# Side-chain edits in a minibinder for thioredoxin

The target is thioredoxin from Cyanophyceae.

Target sequence: MMMTTVTEDNFNQAVLASSGPVFVHFRAPWCGICRIASPILNSYQEQWPVPLRIFDVNADENFKLANQYQLTTLPTLLYIENGEVLHRIEGFESRNDLRDRLEAIACRYRLENAFVSRSA

Starting binder sequence: DRITTKRREDVEVITYEKGDNIMKRFRLGDKRFYATRGILAMSDEKILAKLDDEQKEVYLAALKL

Here is the predicted structure of the unmutated complex.
């Protein structure tokens, strides 16, 4: 339910070897907008119909990961299933903008997820 | 929200700015790497210590811009 911090040392095992849906949140201590993203992601995790894992990465301390994913802004959010990056969000303008982008992912990649926010 | 580019020959540095969020992409030909604000705040010596040989070549070329 909570975000788990990962580093270059365990990213492949924790993130890429995961079989279910995963979000990776690239952040940094100086990134104020990144702090806005965390509670929104946790809220979506609670509403997701199957276990959704959310990991965070400090981009300043994990230079190789920041380069592997070619980060040009923070926050950057990766949506991953079965080790494959299916969608990428590079920053956002507002809380509502981020919520809209997350809903689009739910609709596009998981048809049952598009109905979960409305179903019991 | 600003993207600026310095370029000469096959050397390029792109700066991505959004408020206090500053990041750079350094490129030499087809070689490139990205650096966050926290990395960019380090001295050149500390930055070079984090880079592999290819990335060092890119960074040193970019310093000449």

Nothing here is measured in a lab: the structures are computed, and each effect is judged from the predicted interface.

## Gln55→Ile

Gln55, in the binder's third helix, rests against target Phe63. With isoleucine there, predicted affinity is much lower than for the parent sequence, meaning the best design so far. The mutant has no reliable placement on the target. A side chain that branches next to the backbone may fit poorly here.

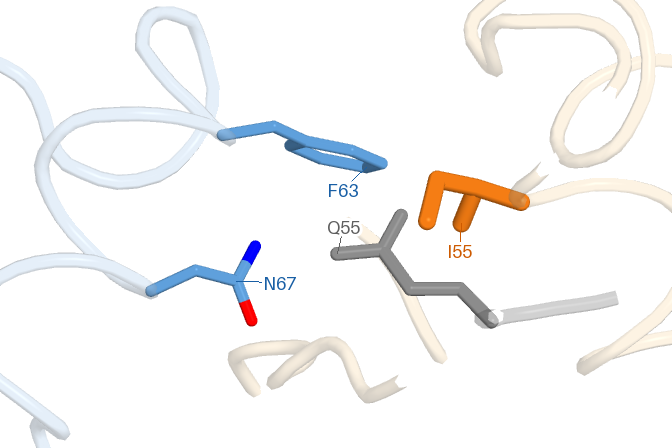
Gln55→Ile near target Phe63 and Asn67, with the old side chain gray, the new one orange and target residues blue. These views use one predicted model apiece and draw its polar contacts as dashes; some don't hold up in repeat predictions, and the text doesn't count them.

## Asp1→Gln

The binder's first residue, Asp1, lies in a loop near target Glu93, which is also negative. Predicted affinity is much higher with glutamine, and this mutant becomes the parent sequence. Gln1 only grazes target Thr72 and Thr73, so the gain probably comes from relieving charge repulsion.

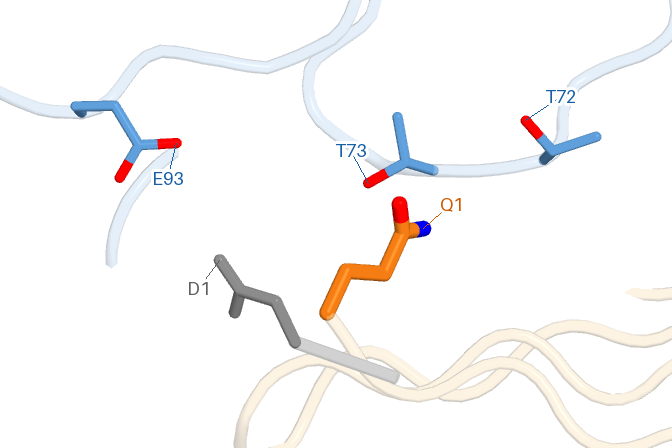
Asp1→Gln with target Thr72, Thr73 and Glu93.

## Phe33→His

Phe33, on the binder's fourth strand, packs against target Phe63. Histidine gives much lower predicted affinity and leaves the docking uncertain. Its smaller, more polar ring is probably a poor partner for the target's nonpolar one.

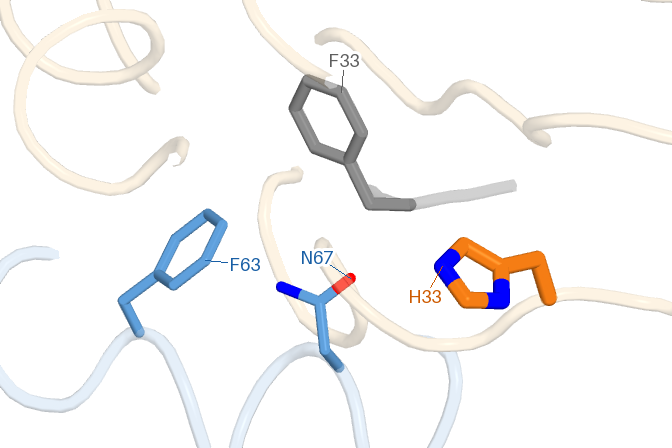
Phe33→His, overlaid on the earlier pose, with target Phe63 and Asn67.

## Lys18→Arg/Asp44→Lys

Lys18, on the binder's second strand, forms a salt bridge with target Glu93, while Asp44 in its second helix has no consistent target contact. The pair yields higher predicted affinity, and both edits are carried forward. Arg18 keeps the bridge, and Lys44 finds no steady partner. Arginine may engage the carboxylate better, or the more positive overall charge may help, but neither edit is tested alone.

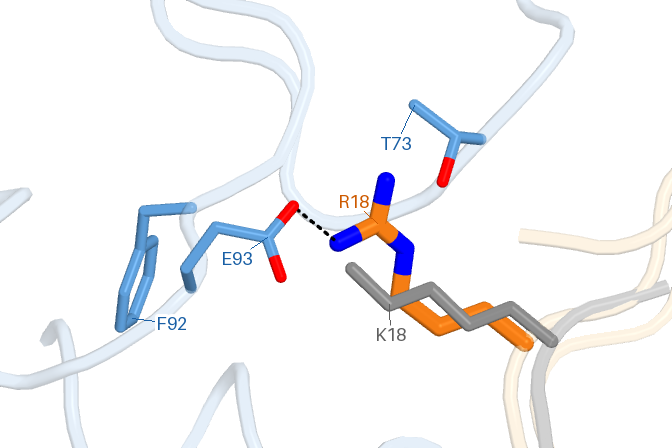
Lys18→Arg with target Thr73, Phe92 and Glu93.

## Thr36→Glu

On the binder's fourth strand, Thr36 touches target Ala59 and hydrogen-bonds to target Asp60. This mutant is far lower in predicted affinity, and no convincing complex emerges. Glutamate is probably too long for the site, and it would bring negative charge beside Asp60.

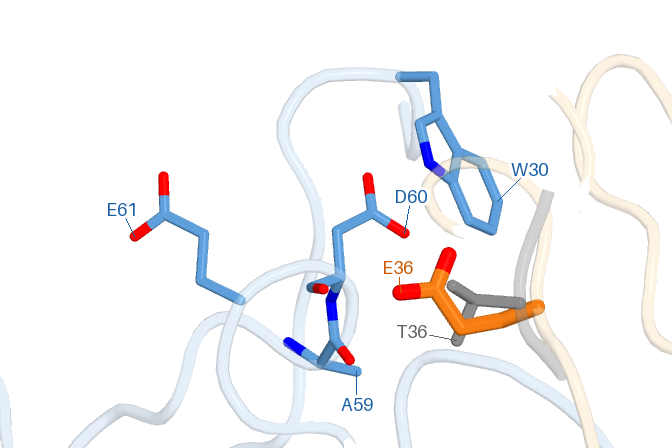
Thr36→Glu, overlaid on the earlier pose, with target Trp30, Ala59, Asp60 and Glu61.

## Gln55→Met

Binder Gln55, which leans on target Phe63, now becomes methionine. Predicted affinity is lower, although Met55 still meets the ring. The contacts do not explain the loss, but both methionine and isoleucine lack glutamine's polar amide, which may matter here.

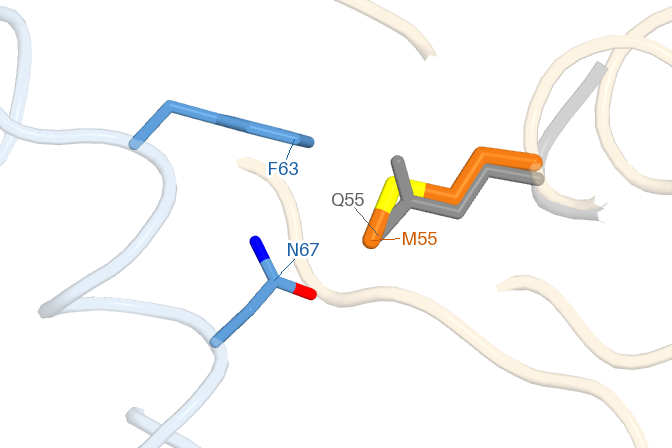
Gln55→Met beside target Phe63 and Asn67.

## Asn21→Met/Thr36→His

Asn21, on the binder's third strand, packs against target Trp30 and Leu74 and hydrogen-bonds to the Leu74 backbone. Binder Thr36 contacts target Ala59 and Asp60. Changing both makes predicted affinity much lower, with no dependable bound arrangement. Methionine cannot donate asparagine's hydrogen bond and histidine may crowd its site, so either could be responsible.

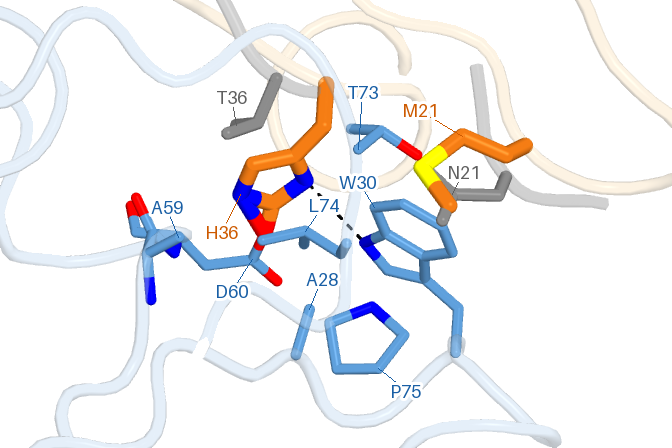
Asn21→Met/Thr36→His with target residues including Trp30, Ala59, Asp60 and Leu74.

## Arg37→Tyr

Arg37, in the binder's first helix, lies against target Trp30. Predicted affinity is far lower with tyrosine, and the binder's position becomes uncertain. Arginine can lay a flexible, positive side chain across an aromatic face, an arrangement that a rigid, neutral ring may not reproduce.

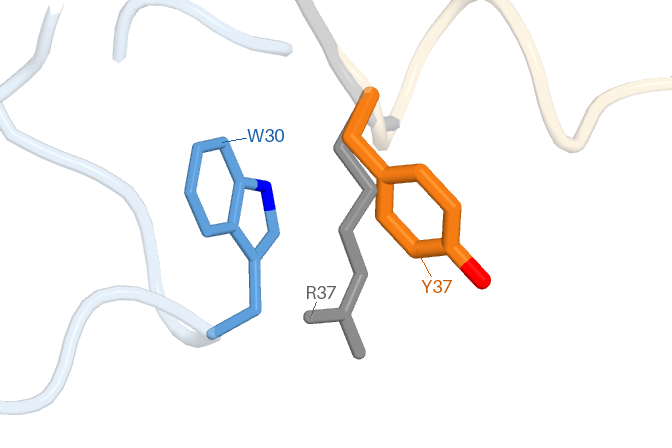
Arg37→Tyr beside target Trp30.

## Gly38→Asn

In the same binder helix, Gly38 makes a backbone hydrogen bond to target Asp60. The asparagine mutant has much lower predicted affinity and cannot be placed reliably. Adding a side chain probably obstructs the backbone's close approach to Asp60.

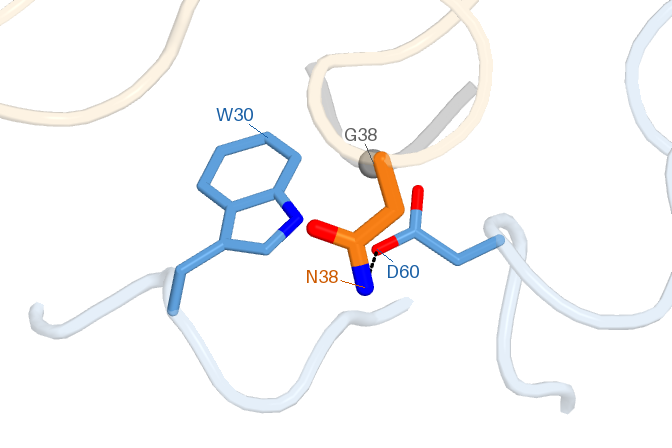
Gly38→Asn with target Trp30 and Asp60.

## Arg18→Glu/Tyr34→Leu

Binder Arg18 pairs with target Glu93. Tyr34, on the binder's fourth strand, touches target Asn67, Gln70 and Thr72, and its backbone hydrogen-bonds to Asn67. Together the edits leave predicted affinity much lower, and the complex is poorly defined. Glutamate could turn attraction into repulsion, while leucine could cover less surface than tyrosine. Their shares of the loss are unknown.

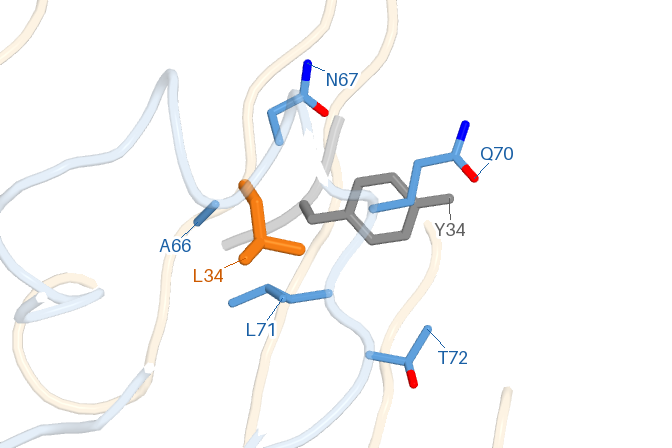
Tyr34→Leu with target residues including Asn67, Gln70 and Thr72.

## Thr36→Phe/Arg37→Glu

These edits replace binder neighbours: Thr36, against target Ala59 and Asp60, and Arg37, against target Trp30. The result is far lower predicted affinity, without a trustworthy docking. Phenylalanine adds bulk and removes a hydroxyl, and glutamate is generally a poor partner for an aromatic face. Either or both may be at fault.

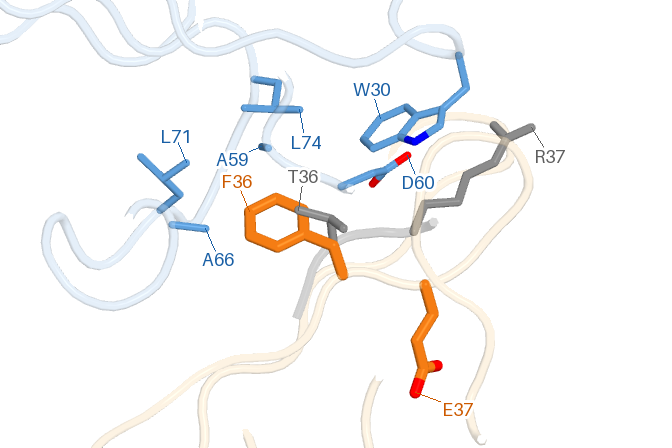
Thr36→Phe/Arg37→Glu, overlaid on the earlier pose, with target residues including Trp30, Ala59 and Asp60.

## Gln1→Asp

Binder Gln1, in light contact with target Thr72 and Thr73, returns to aspartate. Predicted affinity is lower, so glutamine stays. Asp1 again sits near target Glu93, which supports the idea that like charges repel here.

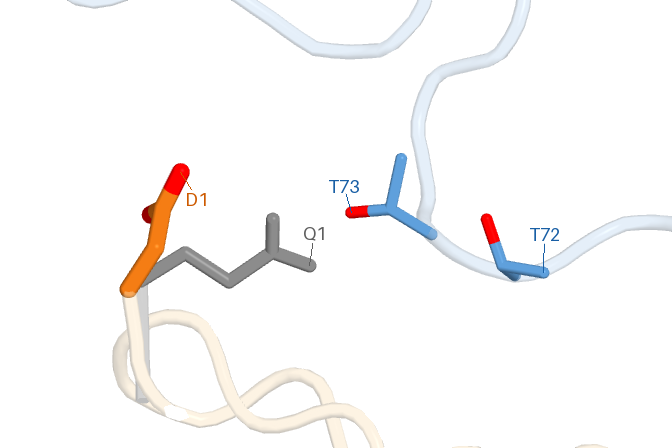
Gln1→Asp with target Thr72 and Thr73.

## Thr36→Arg/Leu51→Tyr

Binder Thr36 meets target Ala59 and Asp60, while Leu51, in a binder loop, touches target Phe63. Predicted affinity is much lower for this mutant, whose binding mode is unresolved. Arginine could in principle pair with Asp60, but both replacements are larger and may not fit. This pair alone cannot assign the loss.

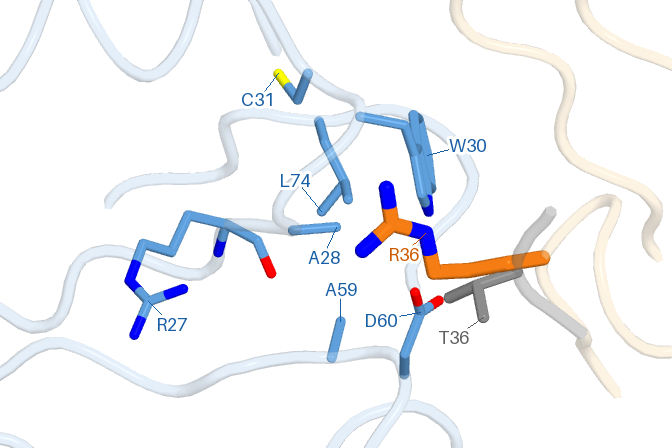
Thr36→Arg, overlaid on the earlier pose, with target residues including Trp30, Ala59 and Asp60.

## Thr36→Ser

This edit removes just a methyl group from binder Thr36, the partner of target Ala59 and Asp60. Predicted affinity comes out much lower. Ser36 keeps the hydrogen bond to Asp60 but loses the Ala59 contact, while binder Ile39 newly touches Asp60. The methyl's packing therefore seems important, and with the larger replacements also faring badly, the site appears to need threonine's particular shape.

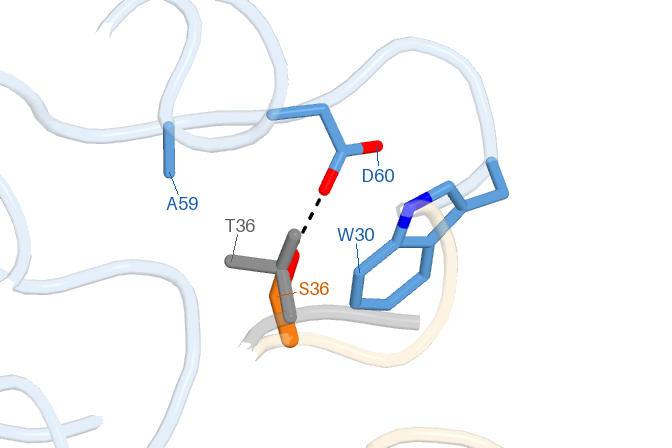
Thr36→Ser with target Trp30, Ala59 and Asp60.

## Leu51→Tyr

Binder Leu51, next to target Phe63, is now edited alone. Tyrosine makes predicted affinity far lower and leaves no clear bound position. This edit is thus damaging even without Thr36→Arg, perhaps because its ring crowds the other binder residues around Phe63.

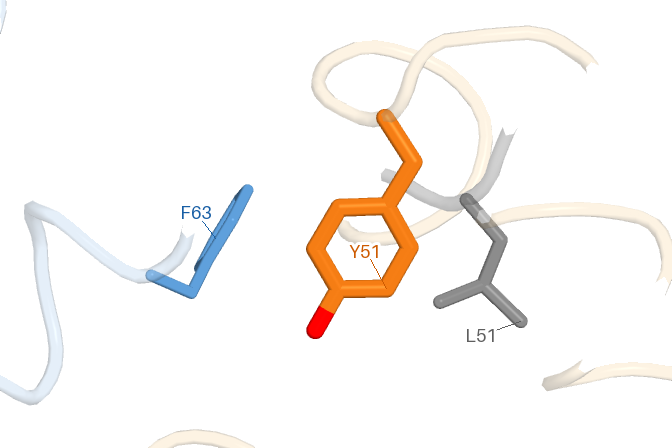
Leu51→Tyr beside target Phe63.

## Met23→Gln/Phe33→Tyr

Met23, on the binder's third strand, lies along target Leu71, Thr72 and Thr73, and binder Phe33 meets target Phe63. Much lower predicted affinity follows, and the new contacts cannot be read reliably. Both edits put polar groups at packing positions, where burial may be costly, but their effects are not separated.

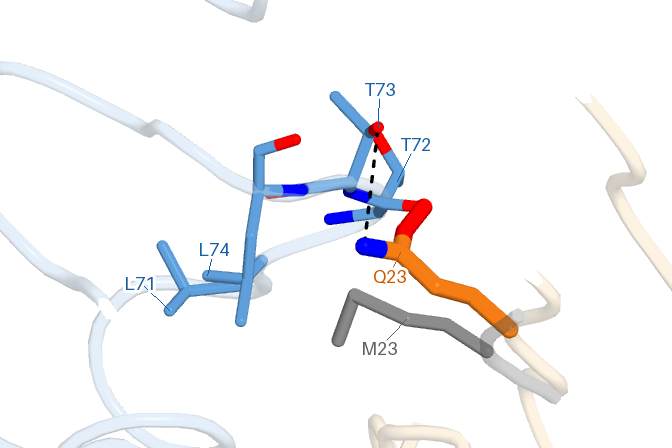
Met23→Gln with target Leu71, Thr72, Thr73 and Leu74.

## Arg32→Glu

Arg32, on the binder's fourth strand, makes no lasting contact with the target. With glutamate, predicted affinity is higher, and the edit joins the parent sequence. Glu32 only brushes target Gln70, too little to explain the gain. An electrostatic effect or a steadier binder fold is possible.

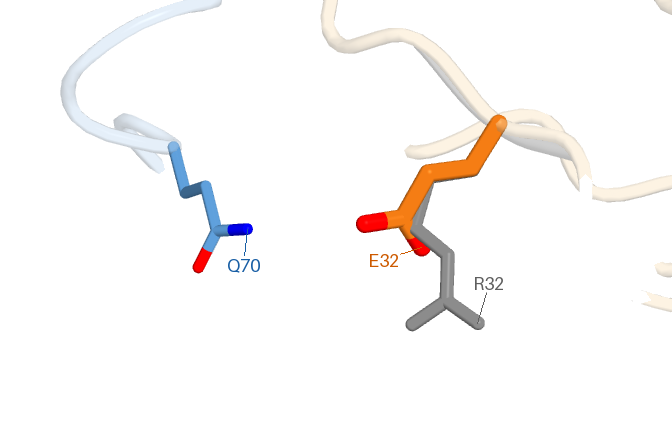
Arg32→Glu beside target Gln70.

## Arg37→Ile

Binder Arg37, resting on target Trp30, becomes isoleucine. The mutant has lower predicted affinity. Ile37 still touches Trp30, and binder Met23, Thr36 and Ile39 gain contacts with target Leu74, Trp30 and Asp60, respectively. However, binder Tyr34 stops packing against target Asn67, and binder Gly38 loses its hydrogen bond to Asp60. The added packing apparently cannot offset these losses and the missing positive charge.

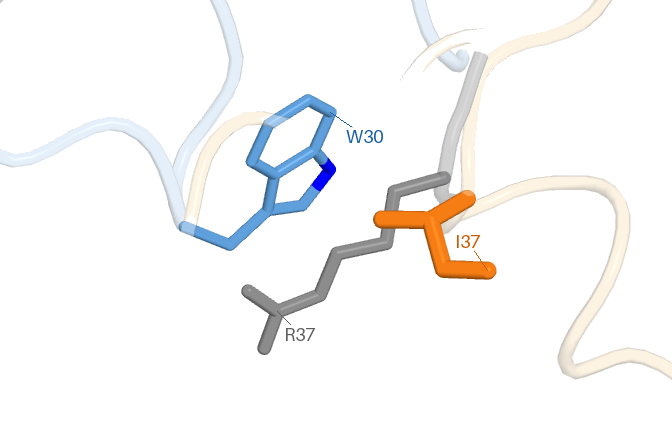
Arg37→Ile beside target Trp30.

## Asn21→Asp

Binder Asn21 touches target Trp30 and Leu74 and hydrogen-bonds to target Thr73 and the Leu74 backbone. Predicted affinity is lower with aspartate. Asp21 retains only the Trp30 contact, and the salt bridge from binder Arg18 to target Glu93 also disappears. Aspartate has nearly asparagine's shape, so the likely cause is exchanging a hydrogen-bond donor for a negative charge.

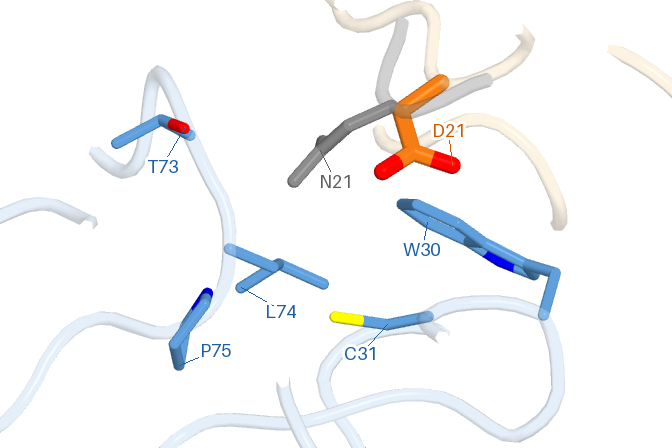
Asn21→Asp with target residues including Trp30, Thr73 and Leu74.

## Asp1→Gln/Lys18→Arg/Arg32→Glu/Asp44→Lys

The best design in the series carries these four edits. Its predicted affinity is much higher than the starting binder's, and its interface is modelled with confidence, with binder Gln1 now hydrogen-bonding to the backbone of target Thr72.

Final binder sequence: QRITTKRREDVEVITYERGDNIMKRFRLGDKEFYATRGILAMSKEKILAKLDDEQKEVYLAALKL

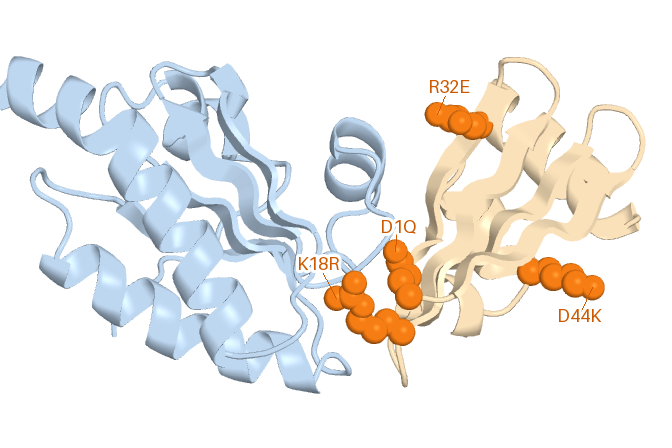
The final complex, with the target pale blue, the binder pale orange and side chains that differ from the start as orange spheres.

## What this target wants from a binder

Around target Phe63, the predictions favor nonpolar Phe33 and Leu51 on the binder, together with Gln55. Binder Ile39 also packs there but is untested. At target Ala59 and Asp60, they favor binder Thr36, with both its methyl and its hydroxyl, and no side chain at position 38. Target Trp30 is best served by the binder's long, positive Arg37.

Along the target loop from Gln70 to Leu74, the predictions favor a neutral hydrogen-bonding amide at binder position 21. Binder Tyr16, Met23 and Tyr34 supply broad packing there, though none is edited alone. Near target Glu93, the preferred binder is neutral at position 1 and positive at position 18. Glutamate is also favored at binder position 32, for unclear reasons.

The changes to avoid in the binder, by these predictions, are acidic residues at positions 1 and 21 and probably 18, added bulk at 38 or 51, a polar ring at 33, nonpolar replacements at 55, and giving up Thr36 or Arg37.